The chemical problem on this part of the alphaproteobacterial RNA polymerase subunit sigma-70 was to cover a largely helical surface where aliphatic and aromatic side chains lie among arginines and carboxylates. A binder had to bury the oily groups while accommodating the charges beside them.

Target sequence: MRPVGAENRLALAAAAGDRAALASLLDAYYEPVHRMAWRWCGSADRAEDIAQDVCVKIAGGIRAFKGEAAFATWVWRITYNAALDHLRRASRLRPTPENEIMALIDTEAPSRETPESNAIDGDLWREVHALPPQQRDAVLLVYAEDMSHAEAATVMGITEKTVSWHLHTARKTLRNRLEAAE

Starting 64-residue minibinder: MSEEEKIYEYQRATVGYLLFIAAALTNKKKARKIIDAFLDAEDKSPYPIPEDLKQQLLEFKKKL

Predicted complex (target, then binder):
């Protein structure tokens, strides 16, 4: 990715109507957006659909980009919201988000020779994805996407203190589940 | 995404979740056990985790 200042200047040029700047940004962001969508949506096909939707939304919304935050963070917010919309639509046809994540593990995860390896990975993914939605999202953004608390807050549309609170509460929830079962 | 990229991203996310879960526990023995069980299972995998992720887990375990 470009340095933040250079990328924000390119994004502001795109916002002003520079079509080459927009094309360059869309080309640079397709792969990262697909990766993020893949983590939420549970299949390569749905991740590709989300990535295409995000590209359309970037193109349609770029005039609203003001340079107040890093362009990457602005893109991640669009991606996060698009992924949640797709999960909501899919859940009308499926029982729970947990089922979608297990399908991701079964469908998109690399083939493994031992059932023990698959069971441990599945247990870890299940524990995170069974958290209440805002706690789950904070853990995914900060620990799987490696965002700062401030970046995750911008993506989720909440305060940094609220992100920290969700992470704190998530730890308490996991501790109660895992240490009570001992 | 290429198949290799999918494998790495899955492994990286899984390690991130493991570190978050292990950090949440007050029982340090249990935290070590979960990390050790994960590493043992990964050694049996045809796609073992990359050395950078393995060292991240070992460094975390050392601090427990």
């Amino acid at each position: 990715m470009r340095p933040v200042g250079a990328e924000n200047r390119l994004a502001l040029a795109a916002a002003a109507g520079d079509r080459a700047a927009l094309a360059s940004l869309l080309d640079a962001y397709y792969e990262p957006v697909h990766r993020m969508a893949w983590r939420w949506c549970g299949s390569a096909d749905r991740a590709e659909d989300i990535a295409q939707d995000v590209c359309v939304k970037i193109a349609g919304g770029i005039r609203a980009f003001k340079g107040e935050a890093a362009f990457a963070t602005w893109v991640w917010r669009i991606t996060y919201n698009a992924a949640l919309d797709h999960l909501r639509r899919a859940s009308r046809l499926r029982p729970t988000p947990e089922n979608e994540i297990m399908a991701l593990i079964d469908t998109e995860a690399p083939s493994r020779e031992t059932p023990e390896s698959n069971a441990i990975d599945g247990d870890l993914w299940r524990e995170v994805h069974a958290l209440p939605p805002q706690q789950r999202d904070a853990v995914l953004l900060v620990y799987a996407e490696d965002m700062s608390h401030a970046e995750a807050a911008t993506v989720m549309g909440i305060t940094e203190k609220t992100v920290s609170w969700h992470l704190h509460t998530a730890r308490k929830t996991l501790r109660n589940r895992l240490e009570a079962a001992e | 995404m290429s198949e290799e990229e999918k494998i790495y991203e899955y492994q990286r996310a899984t390690v991130g979740y493991l570190l978050f879960i292990a950090a949440a526990l007050t029982n340090k023995k249990k935290a070590r056990k979960i990390i050790d069980a994960f590493l043992d299972a990964e050694d049996k995998s045809p796609y073992p985790i990359p050395e950078d992720l393995k060292q991240q887990l070992l460094e975390f375990k050392k601090k427990l």

All structures and binding changes were computed predictions, with nothing measured. Each variant was built on the current lead, initially the starting design, and compared with it. Replacements always refer to the binder.

The Y10F complex was predicted to bind far less tightly than the current lead. In the binder's first helix, Y10 had rested against target W38, A109, P110, D121 and W125 and hydrogen-bonded to D121. The variant could not be placed reliably. Since phenylalanine lacks only the hydroxyl, that bond was probably important.

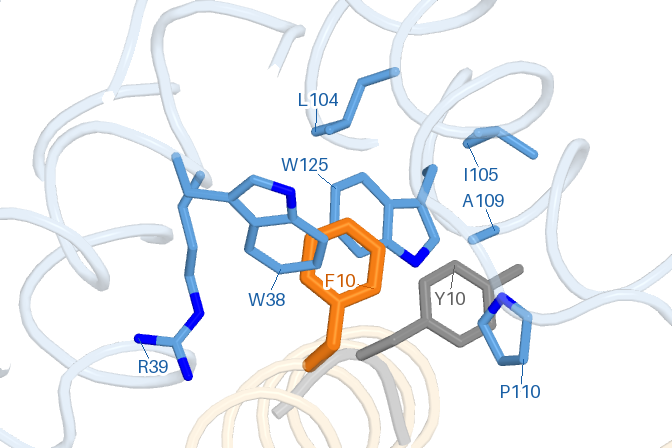
Y10F laid onto the earlier pose near target W38, P110 and W125, with the old side chain gray, the new one orange and target residues blue. The close-ups each come from a single predicted structure, whose polar contacts are dashed; only those that persist from model to model count as bonds in the text.

With T26F, the target was expected to be held much more weakly. Binder T26, in the loop between the helices, had touched target R175 and hydrogen-bonded to E179 through both backbone and side chain. No dependable complex emerged, perhaps because a rigid ring suited this charged edge poorly.

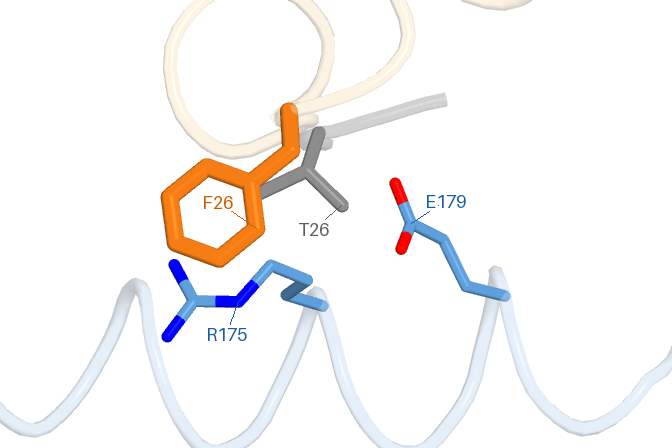
T26F with target R175 and E179.

Checked in silico, F20Y looked like a large downgrade. Binder F20, on the first helix, had occupied a pocket of target V139, Y143, L167, A170, R171 and L174. The variant's placement was uncertain, and a hydroxyl was plausibly costly to bury in such nonpolar surroundings.

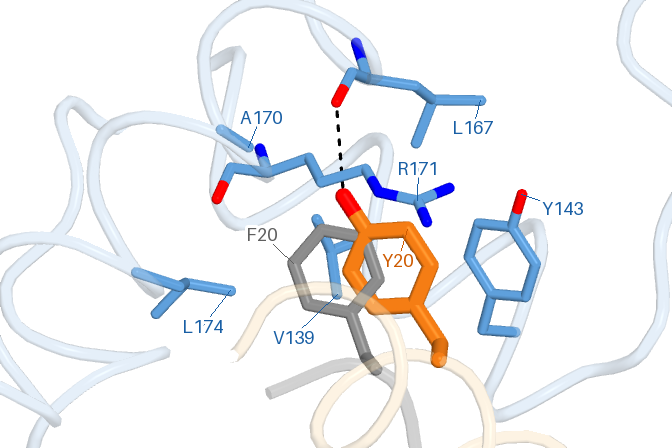
F20Y among target V139, Y143, L167, A170, R171 and L174.

The predicted binding outcome for R12D was a loss. Binder R12, on the first helix, had hydrogen-bonded to the backbone of target A144 despite the like charge of target R39 nearby. Aspartate gave up that bond and sat near target D146, apparently trading one repulsion for another. Binder P46 also lost touch with target R112.

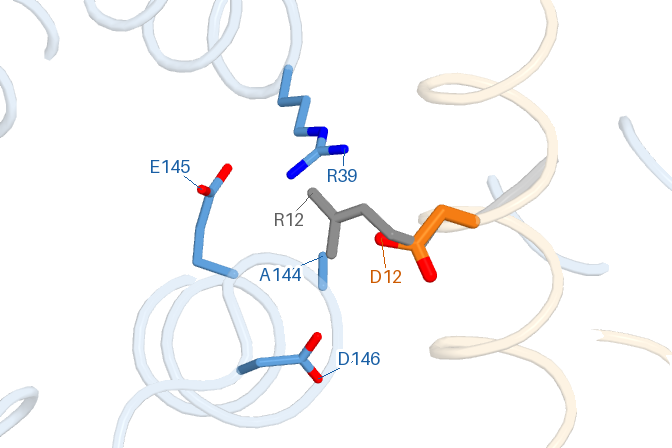
R12D with target R39, A144, E145 and D146.

The modelled I7V complex bound about as tightly as the current lead. Both side chains met target P110 from early in the first helix, so the extra carbon seemed dispensable, although binder P46 again left target R112. The replacement was not kept.

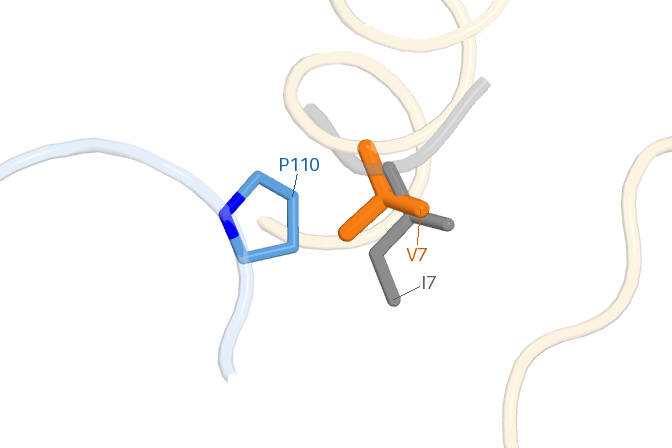
I7V beside target P110.

Were G16F adopted, the predicted hold on the target would be far weaker. Binder G16 had only grazed target Y143, and the variant found no convincing placement. The first helix probably ran too close to the target there to admit a ring.

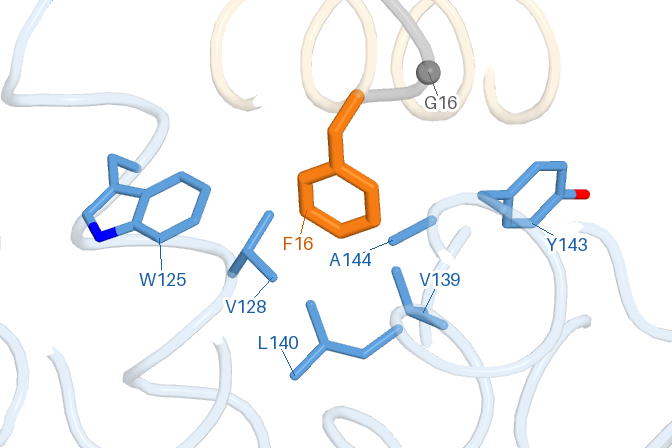
G16F with target W125, V139, L140, Y143 and A144.

In computation, Q11D looked like a severe downgrade. Binder Q11 had no persistent target contact, yet the variant's binding mode became unclear. The contacts did not explain this, though aspartate generally favors helices less than glutamine does.

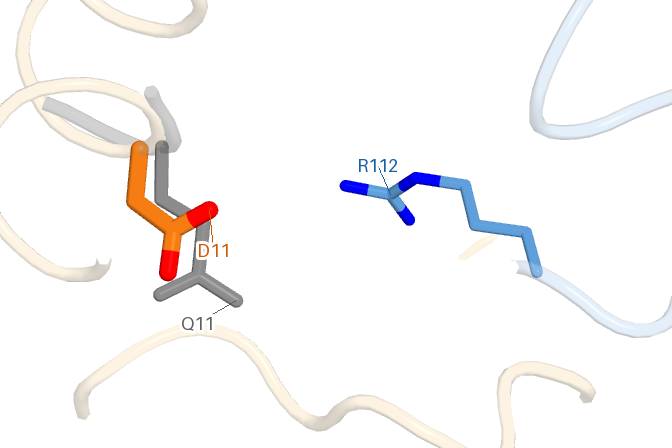
Q11D laid onto the earlier pose near target R112.

For A13H, the computed outcome was a large loss. Binder A13, on the first helix, had nestled against target W125 and A144. Histidine left the arrangement unresolved, suggesting that the space was too tight for a polar ring.

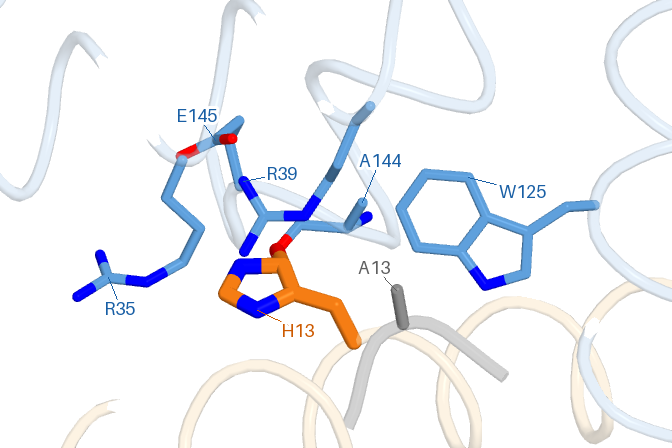
A13H with target R39, W125, A144 and E145.

The Y17G complex was predicted to be much weaker than the current lead. Binder Y17 had covered target W125, V128, L140 and A144, and no trustworthy pose survived its removal. Glycine presumably both uncovered this hydrophobic patch and loosened the first helix.

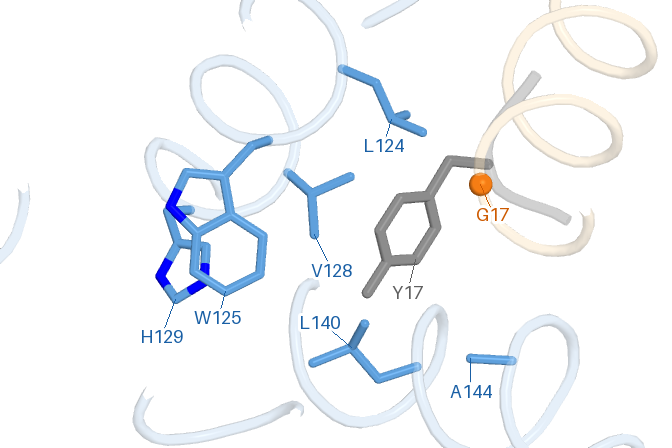
Y17G with target W125, V128, L140 and A144.

With E42W, the target was expected to be held more tightly. Binder E42, on the second helix, had formed a salt bridge with target R112 but lay close to the negative D121. Tryptophan gave up the bridge, leaned against target M102, I105 and D121, and hydrogen-bonded to D121. Turning a repulsion into a bond while burying more surface likely accounted for the gain.

The neighborhood shifted too. Binder E3 reached target L104, though near the like-charged E108, and binder K6 met target W38. Binder I7 and Y10 left target P110, and Y10 also left A109. The E42W variant became the current lead.

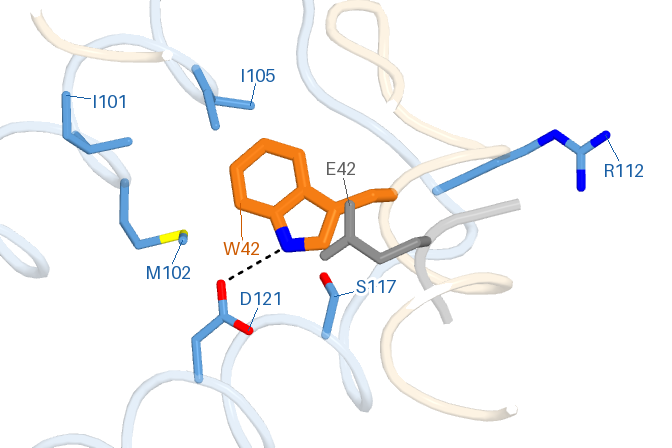
E42W with target M102, I105, R112 and D121.

Tested in silico, T26V looked like a large downgrade. In the current lead, the loop threonine still bonded to target E179 through backbone and side chain. Valine kept the branched shape with a methyl in place of the hydroxyl, and could not be positioned with confidence. As with phenylalanine, a wholly nonpolar group seemed unwelcome here.

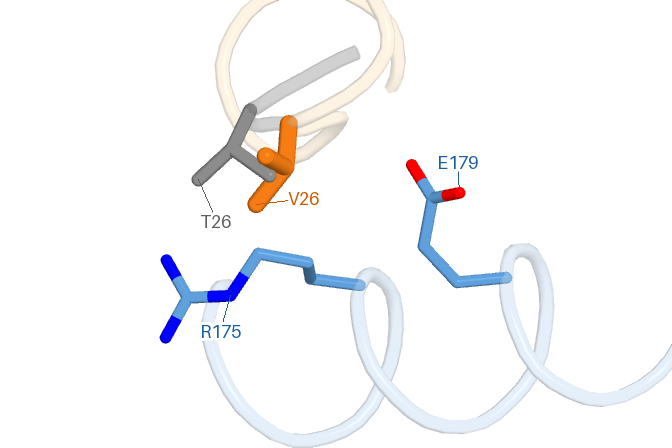
T26V with target R175 and E179.

The modelled outcome for A24K was a heavy loss. Binder A24, at the end of the first helix, had lain against target R171. No settled complex was obtained, and lysine may have brought both crowding and positive charge too near target R171 and R175.

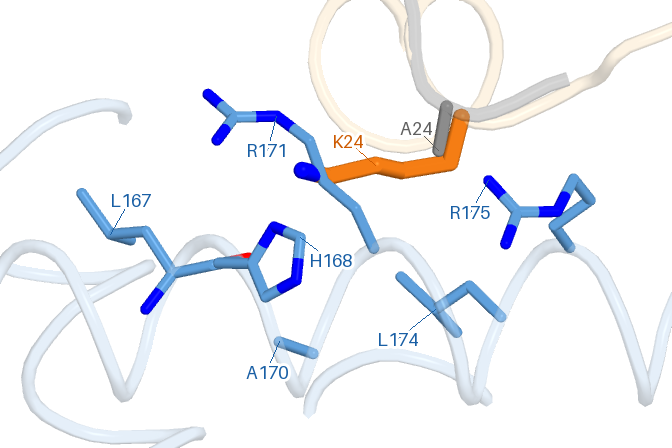
A24K laid onto the earlier pose near target R171, L174 and R175.

The T26K complex was predicted to bind more tightly than the current lead. Lysine retained the loop's backbone hydrogen bond to target E179, dropped the side-chain bond, and lay along target R175 despite their like charges. A salt bridge between binder K6 and target E100 disappeared.

The threonine hydroxyl was therefore not essential. Taken with phenylalanine and valine, this suggested that the position preferred a polar or charged group, though the contacts did not fully explain the gain. The current lead became E42W+T26K.

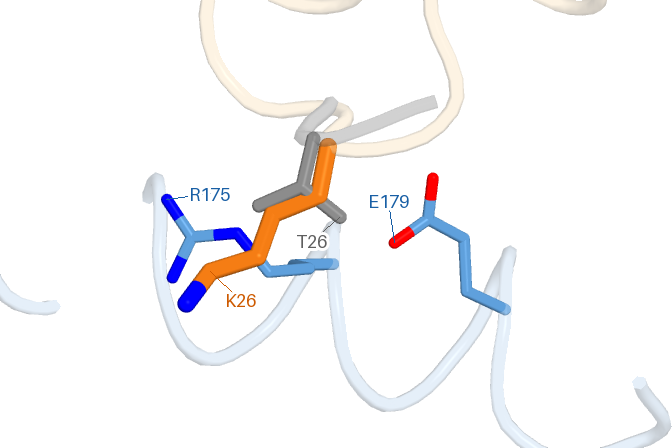
T26K with target R175 and E179.

Were A13L adopted, the modelled grip on the target would be weaker. Leucine kept alanine's contacts with target W125 and A144 and added R39. Binder Y17 lost target V139 and A144 while gaining a hydrogen bond to H129, binder A41 met target E116, and the salt bridge from binder K6 to target E100 returned. The new contacts did not compensate. As with histidine, bulk at position 13 seemed to disturb a close fit.

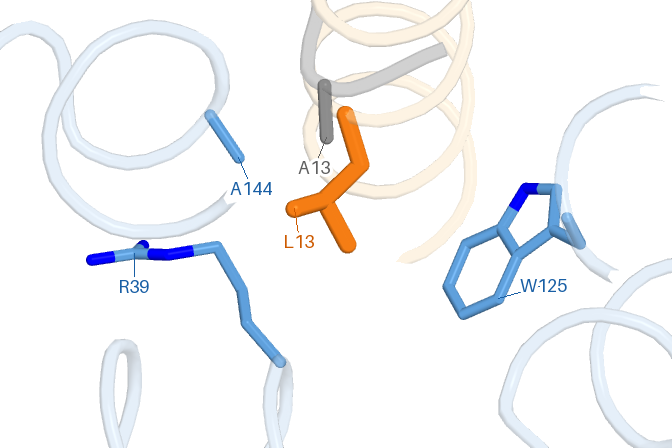
A13L with target R39, W125 and A144.

Checked computationally, L18F looked like a steep downgrade. Binder L18 had rested on target L124 from the first helix. The variant had no reliable pose, so hydrophobicity alone seemed insufficient, and the ring may have been the wrong shape.

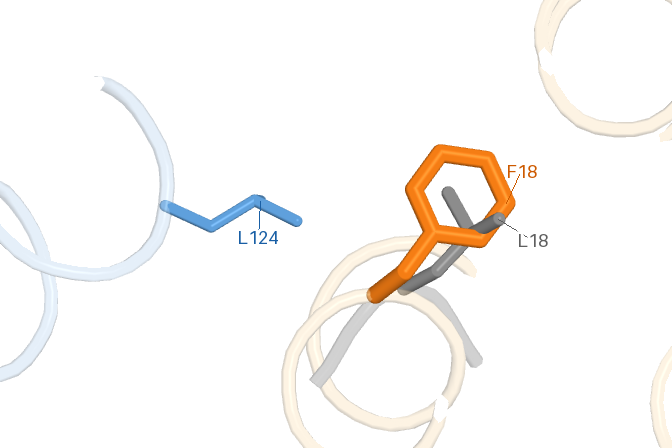
L18F beside target L124.

The predicted outcome for Y17G, now on the E42W+T26K background, was again a large loss. Binder Y17 had by then been touching target W125, V128, V139, L140 and A144. The placement again became uncertain, indicating that the improvements elsewhere could not stand in for a side chain here.

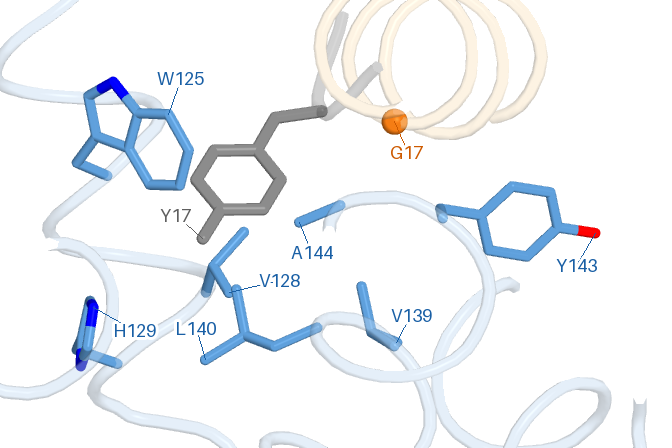
Y17G with target W125, V128, V139, L140 and A144.

The computed L18I complex bound far less tightly than the current lead. Leucine's contact with target L124 gave way to an ill-defined arrangement, although isoleucine is the same size. Together with phenylalanine, this pointed to a need for leucine's particular shape, whether against the target or within the binder's own fold.

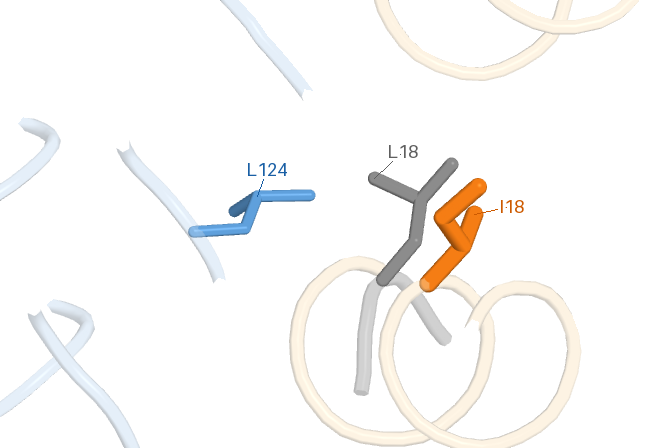
L18I beside target L124.

With Y17I, the target was expected to be held more tightly. Isoleucine kept tyrosine's contacts with target W125, V128 and A144, released V139 and L140, and gained L124. Binder F38 also regained target L124, while binder M1 left target R35 and W38 and binder E3 left target L104. Set against glycine, this implied that the patch needed hydrophobic filling but no aromatic ring, and that a compact side chain might seat better. The replacement was kept.

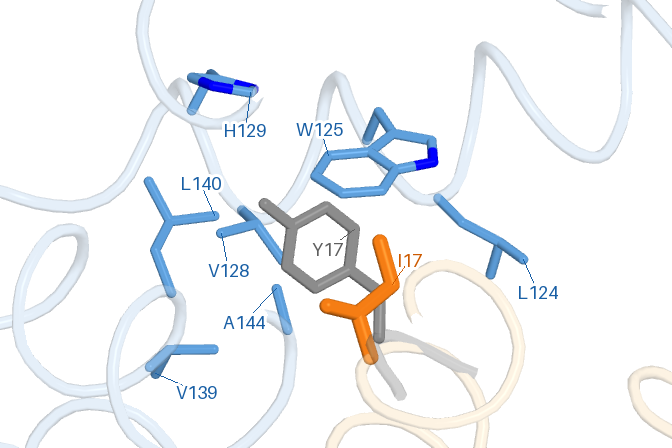
Y17I with target L124, W125, V128, V139, L140 and A144.

The best design overall was Y17I+T26K+E42W, with a confidently modelled interface and predicted binding far better than that of the start.

Final sequence: MSEEEKIYEYQRATVGILLFIAAALKNKKKARKIIDAFLDAWDKSPYPIPEDLKQQLLEFKKKL

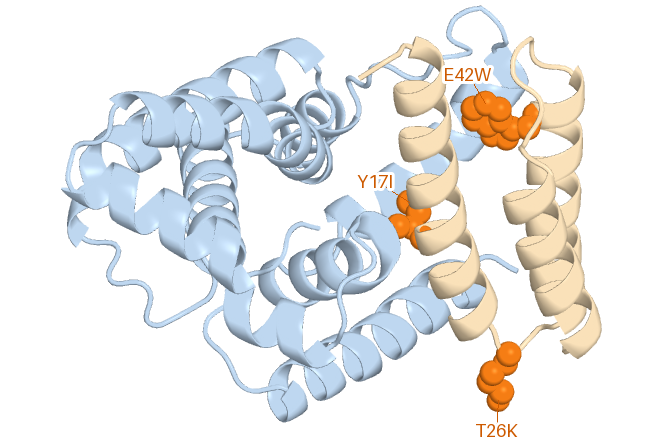
The whole final complex, with the target pale blue, the binder pale orange and the side chains at positions 17, 26 and 42 as orange spheres.

The predictions favored a binder whose first helix carried the interface with closely fitted nonpolar side chains. These were phenylalanine at 20 in the pocket around target V139, Y143 and L174, isoleucine at 17 against target L124, W125 and V128, and leucine at 18 on target L124. Small residues were preferred where the helix ran close, with alanine at 13 and 24 and glycine at 16, while position 7 accepted isoleucine or valine.

Around that core, the predictions favored hydrogen bonds to target D121 from binder Y10 and W42, a bond from binder R12 to the backbone of target A144, and lysine at 26 with the loop backbone bonded to target E179. The changes to avoid were removing the hydroxyl at 10 or adding one at 20, enlarging the small positions, emptying 17, reshaping 18, placing aspartate at 11 or 12, and putting a purely nonpolar side chain at 26.